User: The target is a BldC family transcriptional regulator from Actinomycetota.

Target sequence: MTNPEPHTPIVTNDPRPADPDDDKLLTPGEVATMFRVSPKTVTRWHQTGKISAIRTPGGHRRFRAKEIKQLLGDA

Starting nanobody, numbered sequentially along the chain: QVQLVESGGGVVQPGRSLRLSCAASGFTGFITVMGWYRQAPGKQRELVARIIIIMGRTNYADSVKGRFTISRDNSKNTMYLQMNSLKPEDTAVYYCAAEVLDEDLTRSSYWGQGTQVTVSS

Folding the sequences together gives this model.
């Protein structure tokens, strides 16, 4: 009997039904609330290339809900 | 650092039930997913049940749907697998697993050491 290797990633690639909310855009504050971090932390994630964002005409960041859900494990 | 410890395994007759527990300790970071995997001798590890913590969405292997239920007690940092109507083919080592994101979105996976479940006459 073999033990699993430490740090083996959990498989999270099961398909899920399309969700109309997947196309919604989230503010940095909304994302921060989901992860229980500050909005500045979320902005840093974008600045360092960890997540994608769209900028509004006023320059404010918006985040696609589908990408955020994927980070939370809901592929 | 997160440590996961399984308990509740044992030897039971077909048709009986067991409840596995996974106690999390050293809990830091943001746990995104928790789940149960199993591995029988000579076979690949397979997903049994999984829960996405923030969304609450669960997934089950087809072979256990309707018989097994994953749950979590938010007040106790403990995850459970209720296994009903056990069959000899459920015999395996059962592993608790968790995926964690740190504040910089670095992913880490943690595995328990396993608990043996044996279903036989």
């Amino acid at each position: 009997m073999t033990n699993p290797e430490p740090h083996t990633p959990i498989v999270t690639n099961d398909p899920r039904p399309a969700d109309p909310d997947d196309d919604k855009l989230l503010t940095p504050g909304e994302v921060a609330t989901m992860f229980r971090v500050s909005p500045k932390t979320v902005t840093r994630w974008h600045q360092t290339g960890k997540i994608s964002a769209i900028r509004t005409p006023g320059g404010h960041r918006r985040f696609r809900a589908k990408e955020i859900k994927q980070l939370l494990g809901d592929a | 650092q997160v440590q996961l410890v399984e308990s509740g395994g044992g030897v039971v007759q077909p048709g009986r039930s067991l409840r596995l527990s996974c106690a999390a300790s050293g809990f830091t970071g943001f746990i995104t997913v928790m789940g149960w995997y199993r591995q029988a001798p000579g076979k690949q590890r397979e997903l049994v049940a999984r829960i996405i913590i923030i969304m609450g969405r669960t997934n089950y292997a087809d072979s256990v749907k309707g018989r097994f239920t994953i749950s979590r007690d938010n007040s106790k940092n403990t995850m459970y697998l209720q296994m009903n109507s056990l069959k000899p083919e459920d015999t395996a080592v059962y592993y608790c697993a968790a995926e964690v994101l740190d504040e910089d979105l670095t992913r880490s996976s943690y595995w328990g050491q396993g608990t043996q479940v044996t279903v036989s006459s």

Expert: Every structure and binding outcome discussed here is a computational prediction, not a measurement.

User: The nanobody's T32, in CDR1, rests against target L72. What does T32Y do?

Expert: Predicted affinity falls, so the starting design remains the incumbent. The variant has no reliable placement on the target, perhaps because a tyrosine ring needs more room than the threonine site offers.

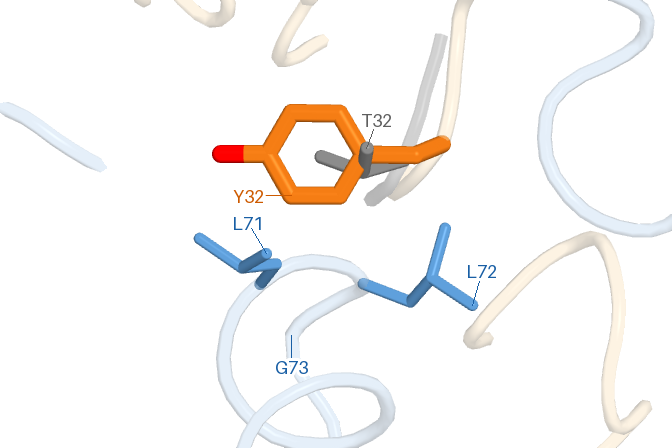
T32Y beside target L71, L72 and G73, with the old side chain gray, the new one orange and target residues blue. Throughout, dashed lines are the polar contacts of just the one model drawn; a bond that most other predictions lack is treated as absent in the text.

User: What about I54V+A97V? I54 in CDR2 touches target L72, and A97 in CDR3 touches target I10.

Expert: The modelled interaction gets stronger, and this variant becomes the incumbent. Both valines keep those partners. Binder R50 gains packing and a backbone hydrogen bond with target I10, and binder N59 reaches target T12, while some framework contacts with target P4 and T8 disappear. The valines may fit these hydrophobic spots more snugly, though neither can be credited alone.

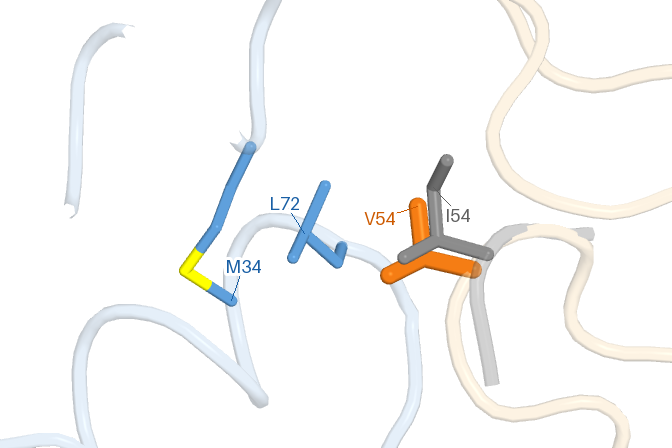
I54V with target M34 and L72.

User: M55 in CDR2 lies against target K69, L72 and D74, while S109 in CDR3 hydrogen-bonds to the backbone of target T8. How does M55F+S109T fare?

Expert: Predicted affinity is essentially unchanged, and the incumbent stays. F55 has the same neighbors, and T109 keeps the backbone bond while adding a hydrogen bond to target H7. An extra contact need not bring a net gain.

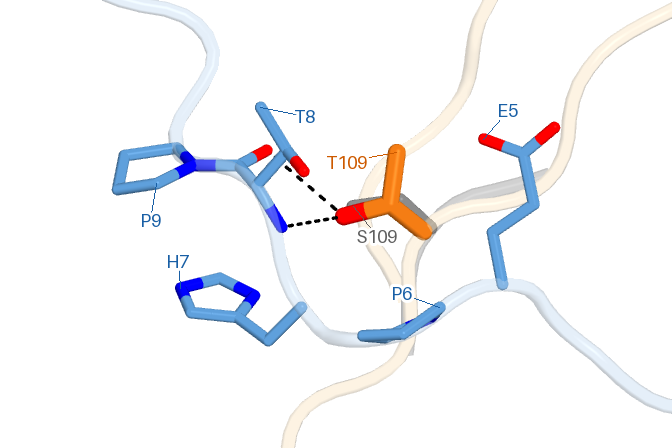
S109T alongside target E5 through P9.

User: And V54N+R107I? V54 contacts target L72. R107 in CDR3 leans on target L71 and hydrogen-bonds to the target backbone at Q70 and L71.

Expert: This variant is inferior by the score and is dropped. N54 still meets target L72, but I107 shifts to target H7, and binder M55 and L105 lose target L72 and L71, respectively. The cost could come from placing a polar amide against leucine, from losing arginine's hydrogen bonds, or both.

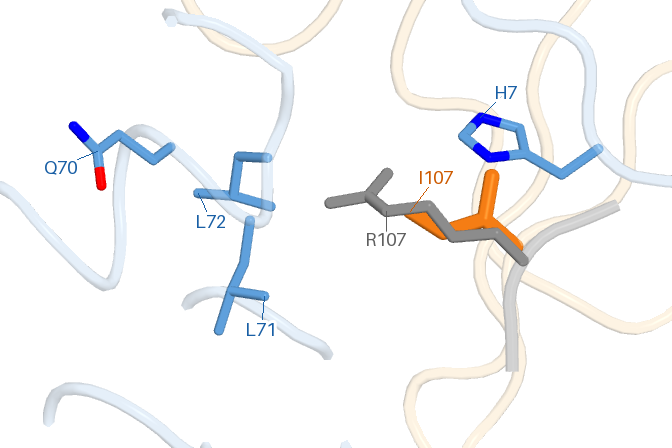
R107I with target H7, Q70, L71 and L72.

User: V33 in CDR1 and V97 both touch target I10. What happens with V33L+V97L?

Expert: Predicted affinity falls sharply, so both valines stay. No dependable binding arrangement emerges. Leucine is also hydrophobic, but lengthening both side chains around the same isoleucine probably overcrowds it.

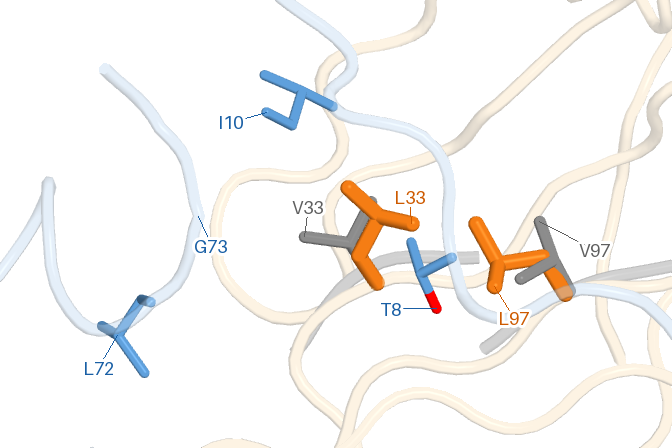
V33L+V97L with target T8, I10, L72 and G73.

User: How about T32V+M55F? T32 sits on target L72, which M55 touches along with target K69 and D74.

Expert: It is about level with the incumbent by the score and is not adopted. Both new residues keep their partners, though binder L105 and R107 stop packing against target L71. Valine resembles threonine in shape, which suggests that size matters more than the hydroxyl at position 32.

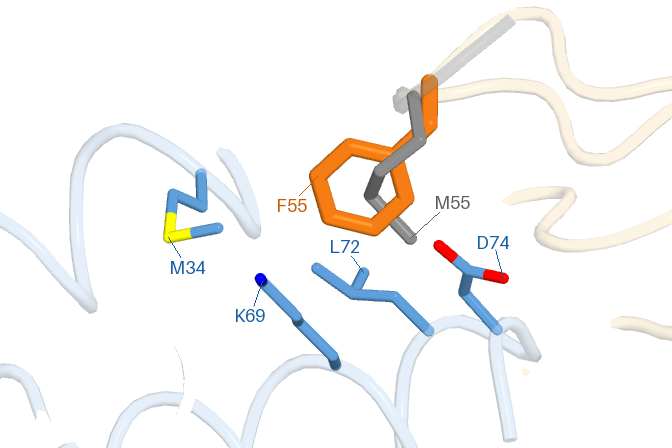
M55F among target M34, K69, L72 and D74.

User: R57 in CDR2 forms a salt bridge with target D74, near the like-charged target R16. D104 in CDR3 forms one with target R44 and has a backbone hydrogen bond to target K50. What does R57N+D104Y give?

Expert: The pair is predicted to destabilize the complex, and the incumbent holds. N57 only grazes its neighbors, while Y104 keeps just the backbone bond. Binder R50 and E99 also switch hydrogen-bond partners. Losing the salt bridges plausibly outweighs any relief from repulsion.

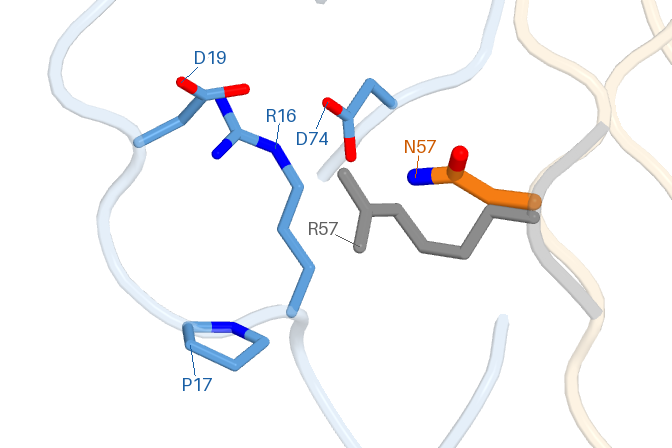
R57N with target R16, P17, D19 and D74.

User: Consider R57E+L105Y. R57 pairs with target D74, and L105 in CDR3 nestles against target W45 and L71.

Expert: The modelled interaction gets much weaker, and the variant is set aside. Its position on the target is uncertain. Glutamate might repel target D74, and tyrosine might be too large for the leucine's site.

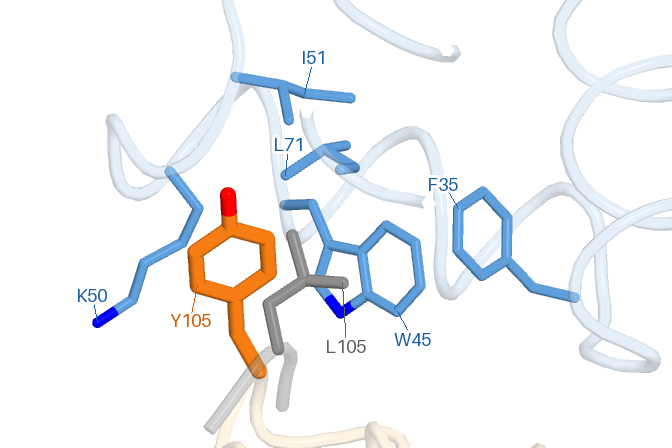
L105Y with target F35, W45, K50, I51 and L71.

User: E103 in CDR3 touches target V37 and has a backbone hydrogen bond to target W45. R107 engages target Q70 and L71. What about E103Y+R107P?

Expert: Predicted affinity rises, and both mutations join the incumbent. Y103 keeps the glutamate's contacts, while P107 trades the arginine's for packing against target H7. Binder E99 gains a hydrogen bond to that histidine, although binder F30 and L105 lose target L72 and L71, respectively. Tyrosine may cover the valine better and proline may stiffen the loop, but their contributions cannot be separated.

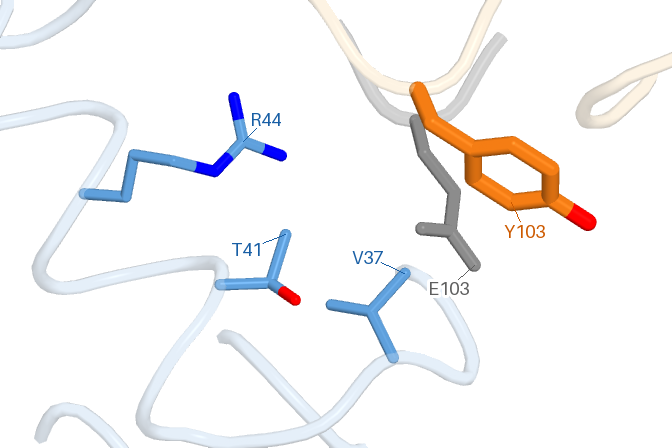
E103Y with target V37, T41 and R44.

User: And M55F+S109E? M55 still contacts target K69, L72 and D74, and S109 now hydrogen-bonds with the target backbone at E5 and T8.

Expert: By the score this one is inferior, so neither mutation is kept. F55 retains its neighbors, but E109 loses the backbone bonds and merely brushes target H7. Binder R50, N59 and E99 also lose contacts. Since earlier variants containing M55F are roughly neutral, S109E is the likelier cause, perhaps being too long to lie beside the target backbone.

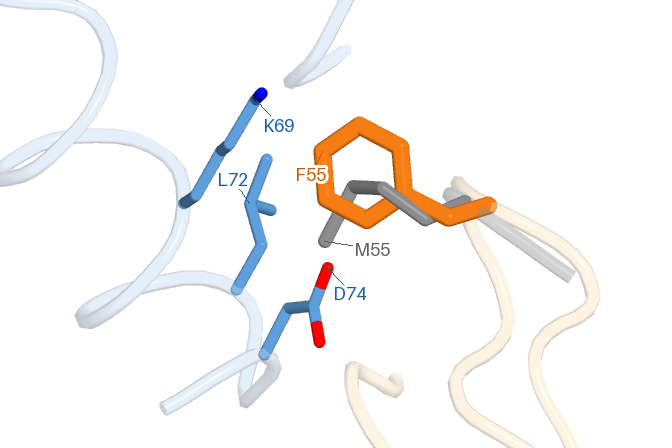
M55F with target K69, L72 and D74.

User: N59 in CDR2 touches target T12, and D104 pairs with target R44. What does N59S+D104W do?

Expert: It is predicted to destabilize the complex greatly, leaving the incumbent in place. The nanobody docks differently, with W104 against target P20 and S59 lacking any consistent partner. The lost contacts may help set the incumbent's orientation.

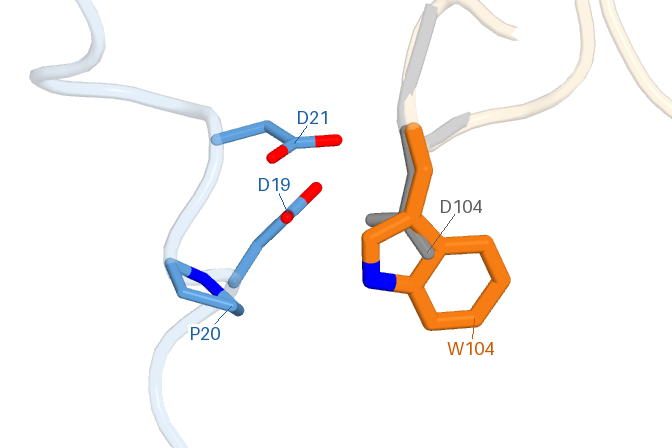
D104W with target D19, P20 and D21, the old binder superimposed on the new pose.

User: What of T32W+Y110V? T32 contacts target L72, and Y110 in CDR3 lies against target P4.

Expert: This variant is far inferior by the score and is discarded. It cannot be placed with confidence. Crowding at position 32 would agree with T32Y, though removing the aromatic ring from the target's proline could also contribute.

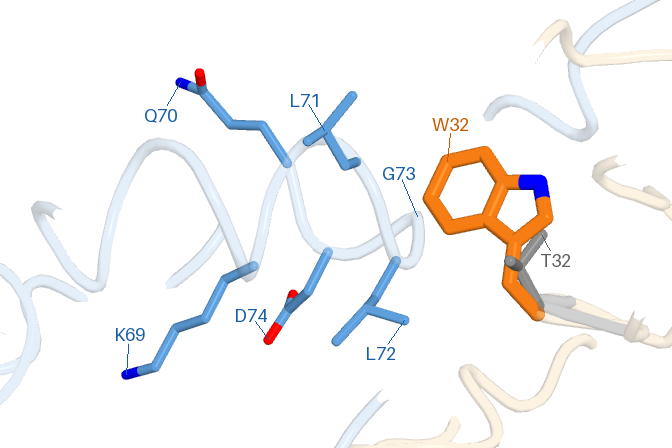
T32W with target K69 through D74, the variant overlaid on the incumbent's pose.

User: G35 in CDR1 hardly reaches target I10. How does G35M compare?

Expert: The modelled interaction gets weaker, so glycine stays. M35 does pack against target I10, but binder V33 loses that residue, and framework L47 loses target I10 and T12. Methionine seems to displace existing packing, suggesting that the space glycine leaves is useful.

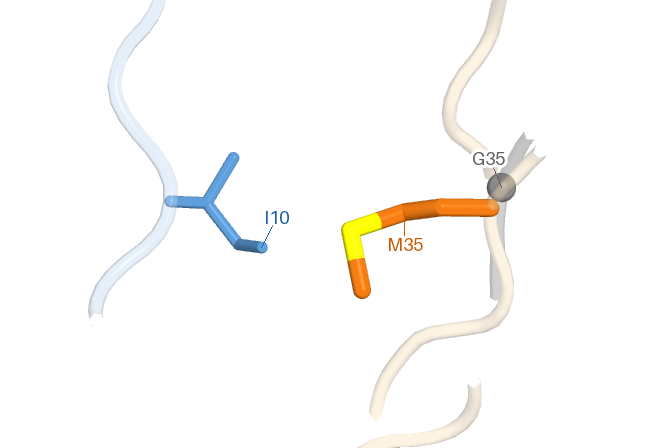
G35M beside target I10.

User: A98 in CDR3 only skims target I10, while L105 rests on target F35 and W45. What about A98F+L105V?

Expert: There is a steep fall in predicted affinity, and the incumbent stands. Without a trustworthy arrangement, contacts cannot explain it. Phenylalanine may crowd the base of the loop, or valine may be too short to reach the aromatic patch.

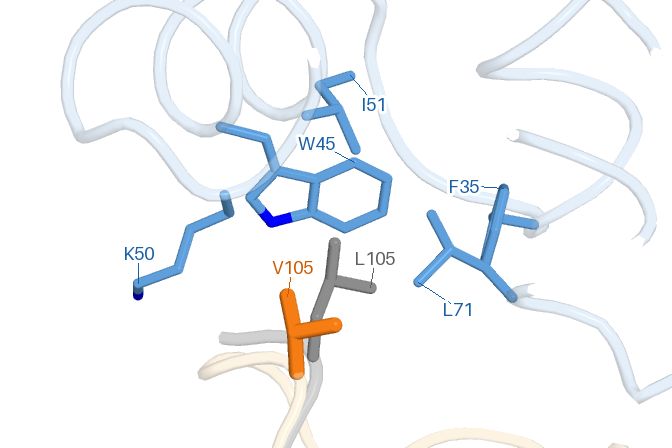
L105V with target F35, W45 and L71, the variant overlaid on the incumbent's pose.

User: F30 in CDR1 now touches target F35. What happens with F30L?

Expert: The mutation is predicted to stabilize the complex and is carried forward. L30 keeps the contact with target F35, and binder L101 now joins it there. The smaller leucine probably lets both loops settle around that ring.

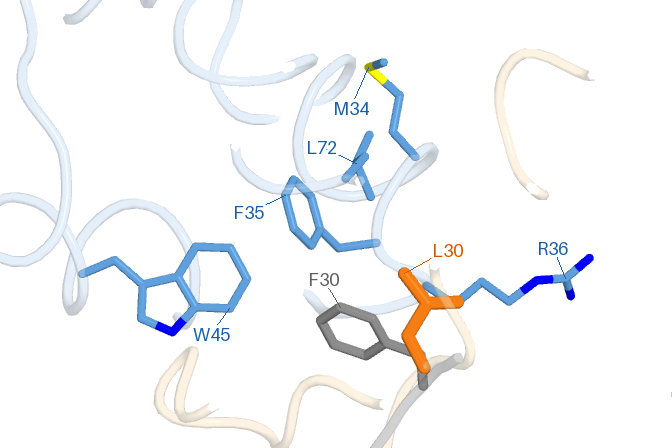
F30L with target M34, F35, R36, W45 and L72.

User: R50 in CDR2 lies against target I10 and T12 and hydrogen-bonds to the I10 backbone. D104 has its salt bridge to target R44. How does R50Q+D104L fare?

Expert: The modelled interaction becomes far weaker, and neither mutation is kept. No convincing docked structure results. Leucine cannot form a salt bridge, and glutamine lacks arginine's reach, so either loss could matter.

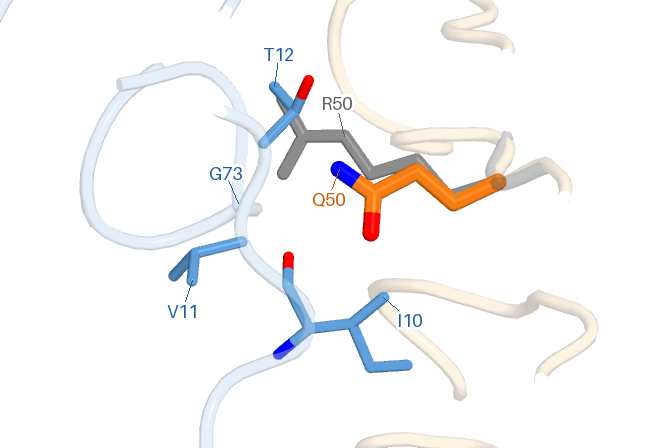
R50Q with target I10, V11, T12 and G73, the variant overlaid on the incumbent's pose.

User: Which design is best overall?

Expert: The incumbent carrying F30L+I54V+A97V+E103Y+R107P. It is far superior to the start by the score, with moderate confidence in its predicted interface.

Its sequence: QVQLVESGGGVVQPGRSLRLSCAASGFTGLITVMGWYRQAPGKQRELVARIIIVMGRTNYADSVKGRFTISRDNSKNTMYLQMNSLKPEDTAVYYCVAEVLDYDLTPSSYWGQGTQVTVSS

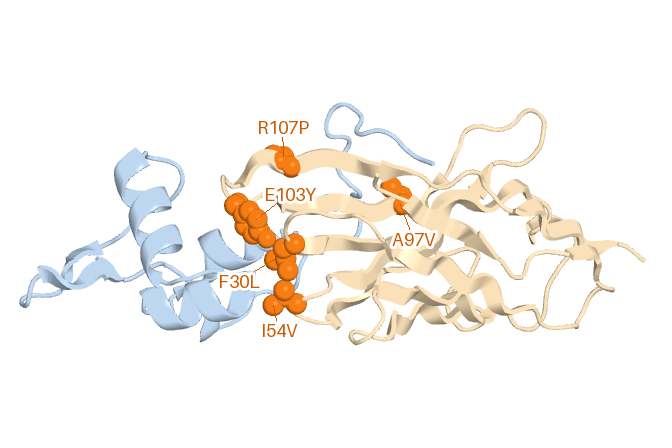
The final complex, with the target pale blue, the binder pale orange and side chains that differ from the start as orange spheres.

User: What does this target want from a binder?

Expert: The predictions favor closely fitted hydrophobic packing. Target I10 is surrounded by binder V33, Y37, L47 and V97, with G35 apparently leaving room. Target L72 suits compact residues at binder positions 32 and 54, alongside M55. Target F35 takes binder leucines 30, 101 and 105, the last also reaching target W45. Binder Y103 and P107, favored as a pair, cover target V37 and H7.

Around that packing, the predictions favor keeping the polar links: binder R57 to target D74, binder D104 to target R44, and binder R50, E99 and a small S109 along the target's N-terminal backbone. This evidence is less direct, since E99 is never mutated and the others change only in pairs.

They disfavor bulky residues at binder positions 32 and 35, lengthening 33 and 97 together, and combinations that remove those salt bridges or resize L105.